User: The target is a nuclear transport factor 2 family protein from Bacteroidota, possibly just one domain, and the binder is a nanobody, numbered sequentially along its chain.

Target: MTTQDVANRLVELMRMGQVQQVQEELYADDVTSTEPAHSPIPSATGKNAVMQKGAAFAAMIETRHGGSFSDAVVGGRYFSCAMTLDATFKEKGRMNLEEICVFEVKEGKIVSDQFFF

Starting nanobody: QVQLQESGGGLVQAGGSLRLSCTVSGRLSISSYLGWFRQAAGKGREFVAAMNVILGTTYHTDSVKGRFTISKDSAKNTMYLQMNSLKPEDTAVYYCAHLRYALNPRSPEEVDNWGQGTQVTVSS

Co-folded model of the target and the binder:
Amino acid sequence: MTTQDVANRLVELMRMGQVQQVQEELYADDVTSTEPAHSPIPSATGKNAVMQKGAAFAAMIETRHGGSFSDAVVGGRYFSCAMTLDATFKEKGRMNLEEICVFEVKEGKIVSDQFFF
Amino acid sequence: QVQLQESGGGLVQAGGSLRLSCTVSGRLSISSYLGWFRQAAGKGREFVAAMNVILGTTYHTDSVKGRFTISKDSAKNTMYLQMNSLKPEDTAVYYCAHLRYALNPRSPEEVDNWGQGTQVTVSS
């Protein structure tokens, strides 16, 4: 799979809400996930740790009110997407997330992701 | 836009207690901090306490540690500052603050939205 092929598949699955499938299908075993320094969500290394981080975040959501995932912009072995989420978090209240996601592809797999917000 | 409204200030004797409230409206980010700053007469605004809205991690300036407790009631969209063992040095205008993407939640320059302020006066 080319970088464009990986990007297209990720966007398709994310728009269907299939975050776990993205990570199972497209992430390399040694993937790194980097969060900004001000993020309450920690960075993680390894596919299992990244999937556990994602599942923990999803488990915090009581109600999803909306969200979006943009088409990808591809450059070399990288692609980026804009993501929004509007959700009520369990015992925490209604909150937004708006971010740019950047993914690095090697040998048809995502080897790193980074989030900017 | 996030809006903040404080209440609960007043006059209290040294050693006494007050609880400040801050009602929060508008949409918070998952990275947001809510906090309290104070401004004594003739001084700049200084950090008192803050909390991350998702994780609930709290921070307090050293001079209030063990005496002041920041908390949040998400059902009421209200943040509190419980102030115990008050000293005359705690006399100030107290401001509720929102910081959307703070790297340093202790810095007044990273505050995105301020409340109107509420006066706390501690008599000796």
């Amino acid at each position: 799979m080319t970088t464009q092929d990986v990007a297209n598949r990720l966007v398709e699955l994310m728009r269907m809400g299939q975050v776990q499938q993205v990570q199972e299908e497209l992430y390399a075993d040694d993937v790194t996930s980097t969060e900004p320094a001000h993020s309450p969500i920690p960075s993680a290394t390894g596919k299992n740790a990244v999937m556990q981080k994602g599942a923990a975040f999803a488990a915090m959501i009581e109600t999803r009110h909306g969200g979006s995932f943009s088409d990808a912009v591809v450059g070399g072995r990288y692609f980026s997407c804009a993501m929004t989420l509007d959700a009520t978090f369990k015992e925490k209240g209604r909150m937004n997330l708006e971010e740019i996601c950047v993914f690095e592809v090697k040998e048809g797999k995502i080897v790193s992701d980074q989030f900017f917000f | 836009q996030v809006q903040l409204q404080e209440s609960g200030g007043g006059l209290v004797q040294a050693g006494g207690s007050l609880r400040l409230s801050c009602t929060v409206s508008g949409r918070l980010s998952i990275s947001s901090y809510l906090g309290w700053f104070r401004q004594a007469a003739g001084k700049g605004r200084e950090f008192v306490a803050a909390m991350n809205v998702i994780l609930g991690t709290t921070y307090h300036t050293d001079s209030v540690k063990g005496r002041f407790t920041i908390s949040k009631d998400s059902a009421k969209n209200t943040m509190y500052l419980q102030m115990n063992s008050l000293k005359p040095e705690d006399t100030a205008v107290y401001y509720c603050a929102h910081l959307r993407y703070a790297l340093n939640p202790r810095s007044p320059e990273e505050v995105d939205n301020w409340g109107q302020g509420t006066q706390v006066t501690v008599s000796s």

Where does the nanobody sit?

Reply: It lies against target strand residues including Phe89 and Met95 to Leu97, helix residues Phe57 and Met60, and loop residues including His38, Pro40 and Phe117. All three CDRs take part. Every structure and binding verdict here comes from computation, not measurement.

User: Take that design as the baseline. Its Leu103, in CDR3, rests against the target's Ala37 and His38. How would L103I change engagement with the target?

Reply: It is predicted to strengthen engagement, so this candidate becomes the baseline. Ile103 touches the same pair, while binder Ser31 shifts from target Phe117 to His38. Branching nearer the backbone may suit this loop, though the contacts do not establish that.

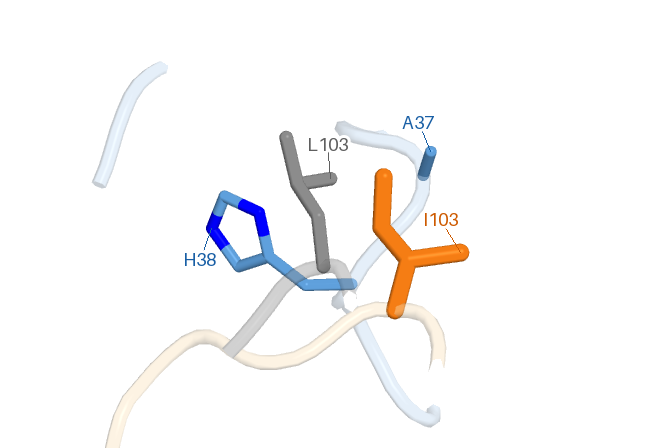
L103I beside target Ala37 and His38, with the old side chain gray, the new one orange and target residues blue. Only one of the repeated predictions is pictured each time, with dashes for its possible hydrogen bonds; the text counts only contacts that most of the models share.

User: Binder Tyr33, in CDR1, has no steady target contact. What is your best estimate of how Y33T affects binding?

Reply: It weakens binding, by this estimate, and Tyr33 stays. Threonine makes no steady contact either, and binder Ser31 returns from His38 to Phe117. The ring may support the nanobody's own loops.

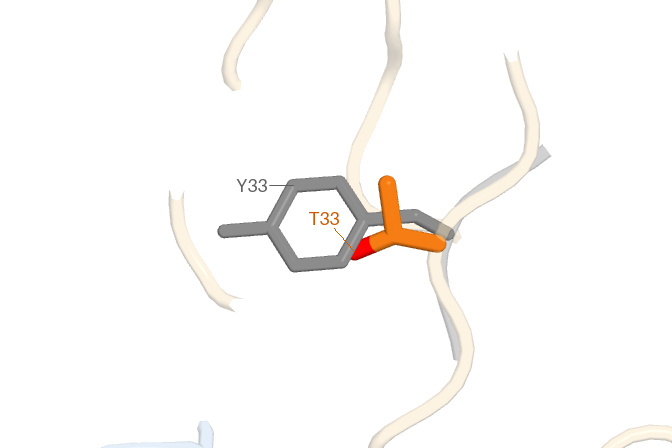
Y33T, with no target residue near enough to draw.

User: Binder Ile30, in CDR1, nestles among target Pro40, Ile41, Phe57, Phe89 and Leu97, with a backbone hydrogen bond to Asn96. After I30H, how well does the nanobody bind?

Reply: Probably far less well, so Ile30 remains. No reliable bound arrangement emerges, leaving no new contacts to describe. A polar imidazole plausibly fits poorly in such a hydrophobic pocket.

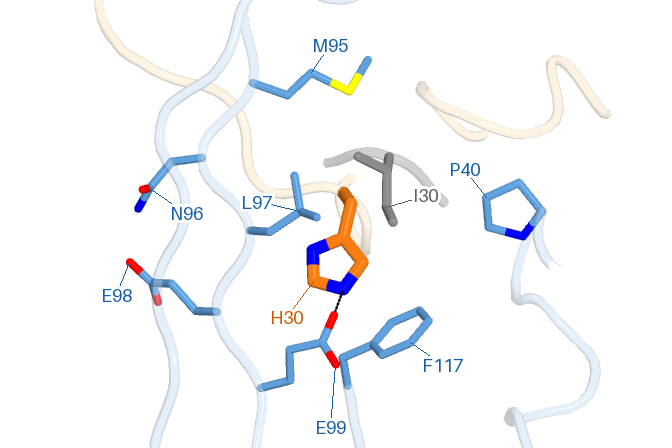
I30H with target residues including Pro40, Met95, Asn96, Leu97 and Phe117.

User: Next door, binder Ser29 only grazes target Met95 and Asn96. Can S29H be regarded as beneficial?

Reply: Yes, it is predicted to help, and it joins the baseline. His29 lies against Asn96, Leu97 and Phe117 and hydrogen-bonds to the backbone of Glu98, while binder Ser31 loses His38. A longer polar side chain probably reaches surface that serine cannot.

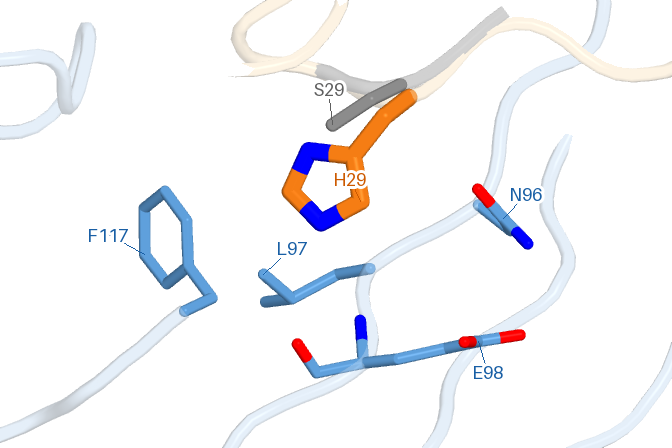
S29H with target Asn96, Leu97, Glu98 and Phe117.

User: Binder Asn52, in CDR2, just brushes target Pro40. Is N52Q expected to increase affinity?

Reply: Yes, an increase is expected, and Gln52 is carried forward. It keeps the amide and adds a methylene, but still only brushes Pro40, so the contacts leave the gain unexplained.

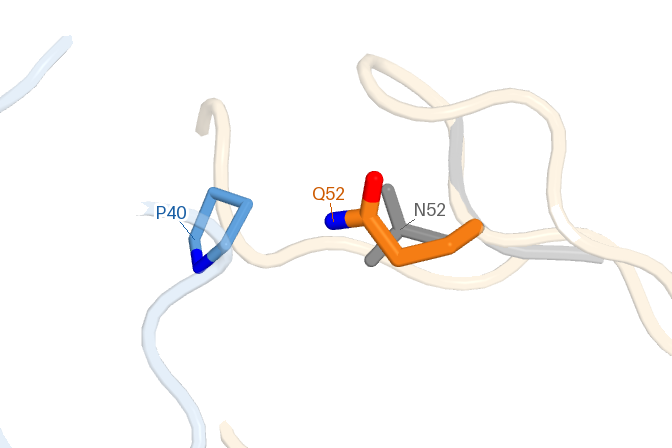
N52Q beside target Pro40.

User: Binder Tyr101, in CDR3, lies against target His38 and Phe117. How would Y101P change engagement?

Reply: It is predicted to weaken engagement, so the baseline stands. Proline keeps His38 but loses Phe117, although binder His29 gains contact with Glu98. Losing the aromatic ring is a likely cost, and proline may also constrain the loop.

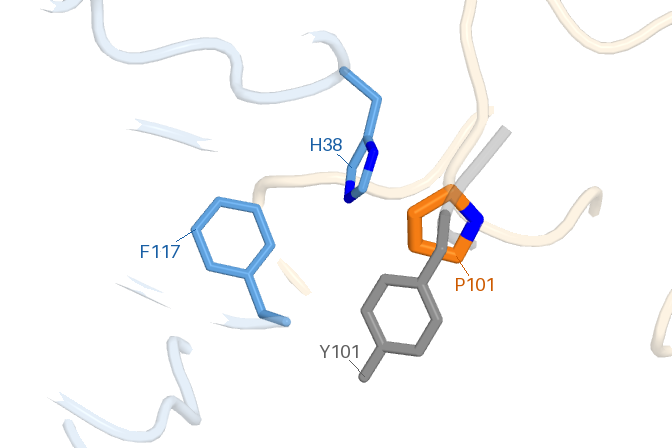
Y101P with target His38 and Phe117.

User: Binder Ile103 sits against target Ala37 and His38. By your estimate, does I103T strengthen, weaken or preserve binding?

Reply: It preserves binding, by this estimate, and the baseline keeps isoleucine. Threonine hardly reaches either residue, so close hydrophobic packing seems dispensable here. Both side chains branch at the beta carbon, which could be their shared advantage over leucine.

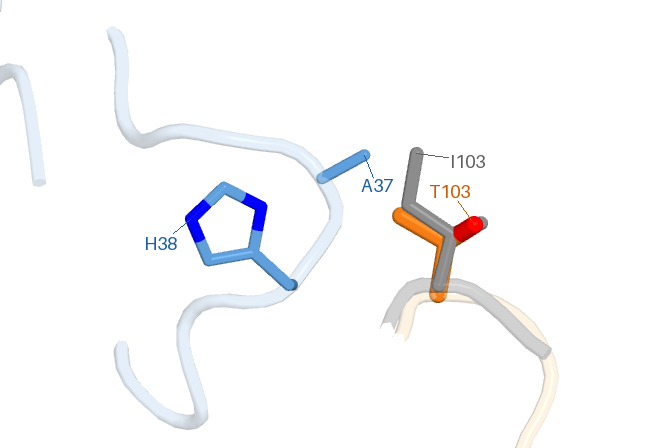
I103T with target Ala37 and His38.

User: Binder Leu28, in CDR1, forms a backbone-to-backbone hydrogen bond with target Asn96. How well does the nanobody bind after L28W?

Reply: Probably less well, so Leu28 stays. Tryptophan keeps the bond and touches Met95, but binder Arg27 loses its own contact with Met95. The bulky indole may crowd its neighbor, and an added contact need not be a gain.

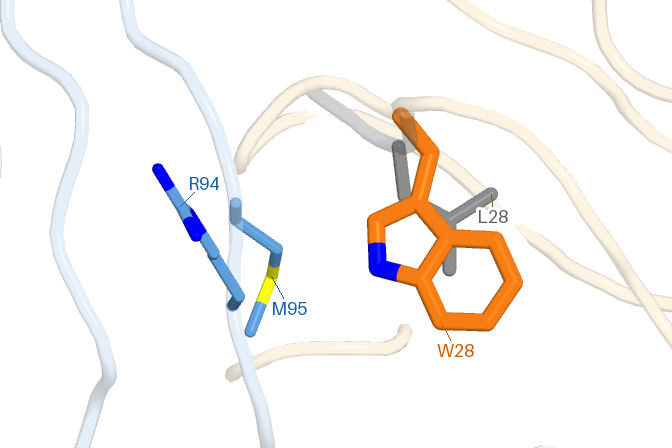
L28W with target Arg94 and Met95.

User: Binder Val53, in CDR2, leans on target Met95. Can V53T be regarded as beneficial?

Reply: No, it is predicted to be inconsequential, and valine is retained. Threonine also touches Met95, while binder His29 loses contact with Asn96. The two side chains have nearly the same shape, which probably lets this spot accept a hydroxyl.

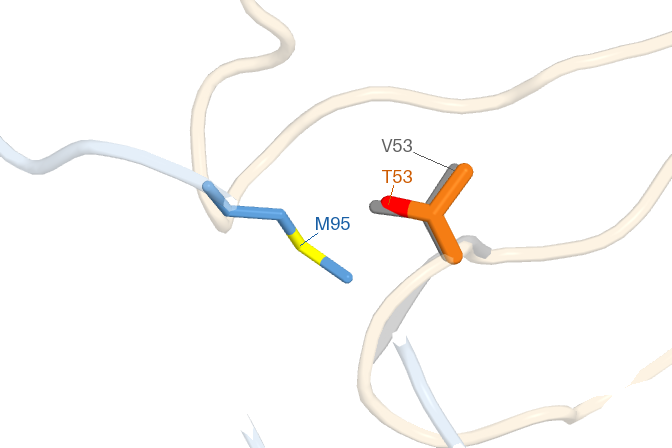
V53T beside target Met95.

User: Back at binder Tyr101, which contacts target His38 and Phe117, is Y101L expected to increase affinity?

Reply: No, a decrease is expected, and tyrosine stays. Leucine reaches both residues, so merely touching them is apparently not enough. A flat aromatic face may suit these two rings better than a branched aliphatic group does.

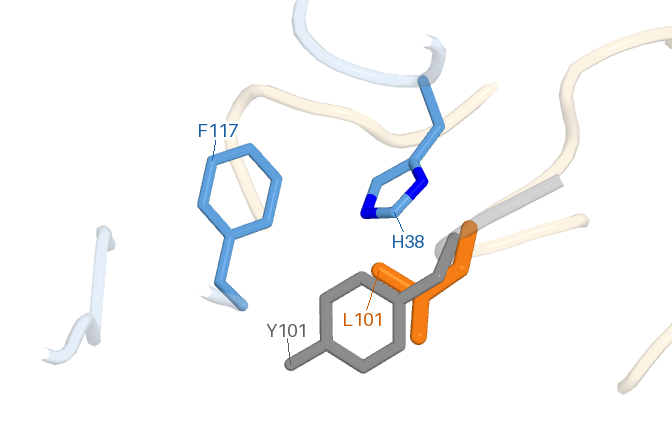
Y101L with target His38 and Phe117.

User: Binder Ile54, in CDR2, fits against target Pro40, Met60, Phe89 and Met95. How would I54L change engagement?

Reply: It is predicted to strengthen engagement, and this candidate is the new baseline. Leucine keeps the same partners, and binder Gln52 now settles against Pro40. Moving the branch outward probably improves the fit on this hydrophobic patch.

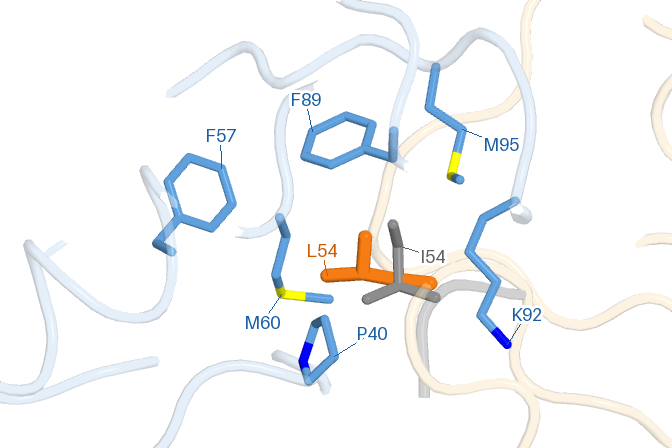
I54L with target residues including Pro40, Met60, Phe89 and Met95.

User: Binder Ala102, in CDR3, only skims target His38. What is your best estimate for A102T?

Reply: Binding is preserved, by this estimate, and alanine remains. Threonine makes equally little contact with His38, so its extra atoms seem to find nothing useful to do.

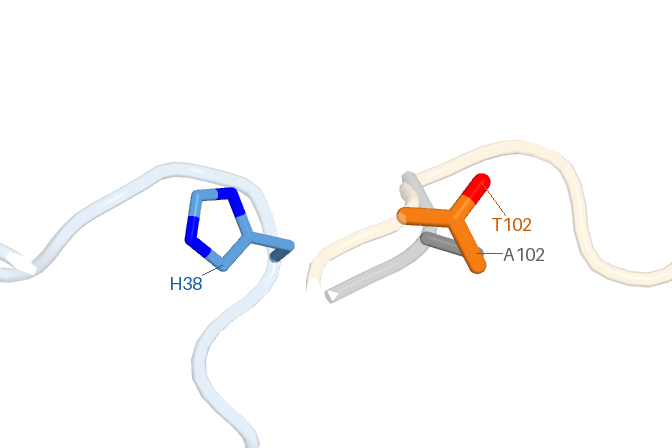
A102T beside target His38.

User: Binder Leu28 still has its backbone bond to target Asn96. After L28I, how well does the nanobody bind?

Reply: Probably about as well as before, so the baseline is unchanged. Isoleucine keeps the bond and touches Met95. Binder His29 gains a backbone hydrogen bond to Asn96, while Arg27 loses its salt bridge to target Asp86. These changes may offset each other, and a leucine-sized residue seems easier to accommodate than tryptophan.

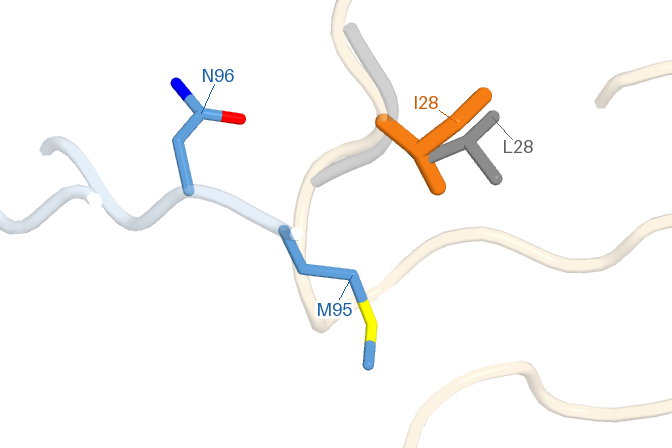
L28I with target Met95 and Asn96.

User: Binder His29 contacts target Leu97 and Phe117 and hydrogen-bonds to the Glu98 backbone. Can H29Q be regarded as beneficial?

Reply: No, it is predicted to make little difference, and histidine stays. Glutamine trades those contacts for one with Asn96, and binder Ile30 loses target Phe57. The contacts do not explain the tie, but it suggests that histidine's particular interactions are not essential.

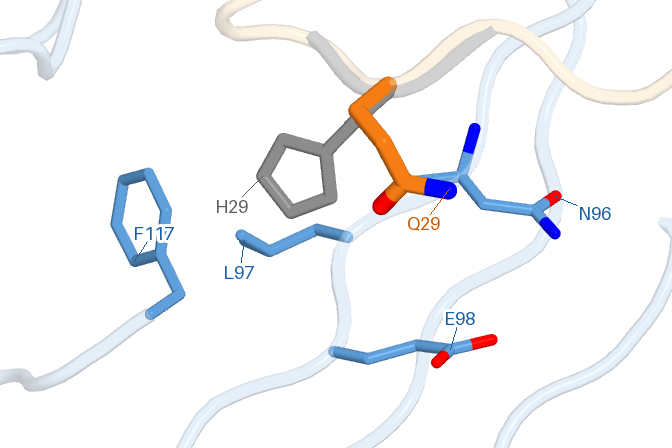
H29Q with target Asn96, Leu97, Glu98 and Phe117.

User: With binder Tyr101 still against target His38 and Phe117, is Y101F expected to increase affinity?

Reply: No, no change is expected, and the baseline keeps tyrosine. Phenylalanine holds both contacts. Taken with the poorer results for proline and leucine, this suggests that the aromatic ring matters and the hydroxyl adds little.

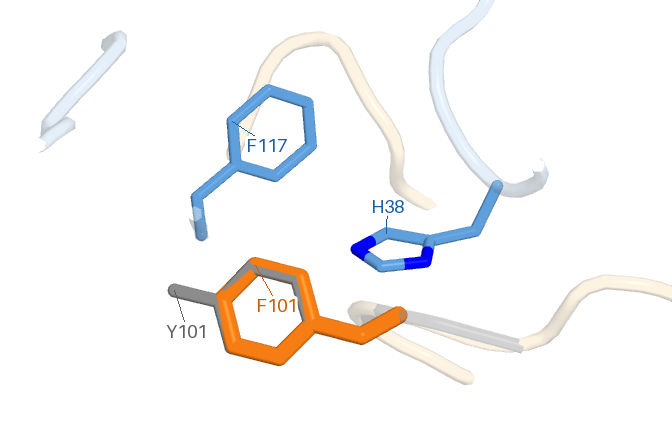
Y101F with target His38 and Phe117.

User: Which design comes out best overall?

Reply: The one carrying S29H/N52Q/I54L/L103I. It is predicted to bind far better than the starting nanobody, and its modelled interface is confident.

Final nanobody: QVQLQESGGGLVQAGGSLRLSCTVSGRLHISSYLGWFRQAAGKGREFVAAMQVLLGTTYHTDSVKGRFTISKDSAKNTMYLQMNSLKPEDTAVYYCAHLRYAINPRSPEEVDNWGQGTQVTVSS

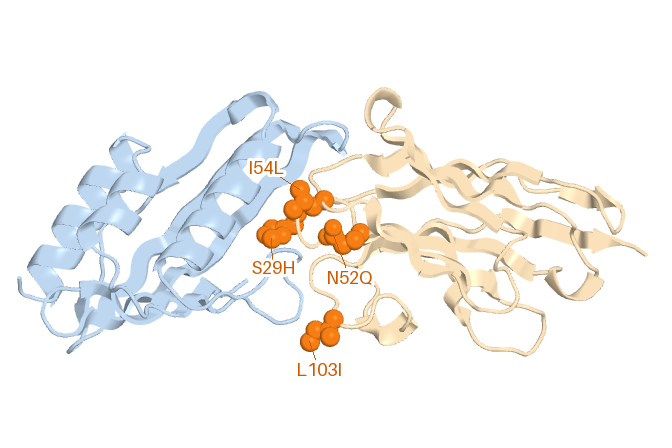
The final complex, with the target pale blue, the binder pale orange and side chains that differ from the start as orange spheres.

User: What does this target want from a binder?

Reply: The predictions favor aliphatic side chains on its hydrophobic patch. Binder Ile30 sits among target Pro40, Ile41, Phe57, Phe89, Met95 and Leu97, and binder Leu54 covers Pro40, Met60, Phe89 and Met95. They also favor an aromatic ring at binder position 101, facing target His38 and Phe117.

Around that core, the binder does well with histidine or glutamine at 29, glutamine at 52, and isoleucine or threonine at 103. Positions 53 and 102 tolerate threonine. Binder residues 28 and 30 pair their backbones with target Asn96, and framework Lys72 and Ser74 hydrogen-bond to the backbone of target Lys92, although no swap tests those two.

Above all, the predictions argue against histidine at binder position 30. They also disfavor tryptophan at 28, proline or leucine at 101, and threonine in place of Tyr33, even though that residue has no steady contact with the target.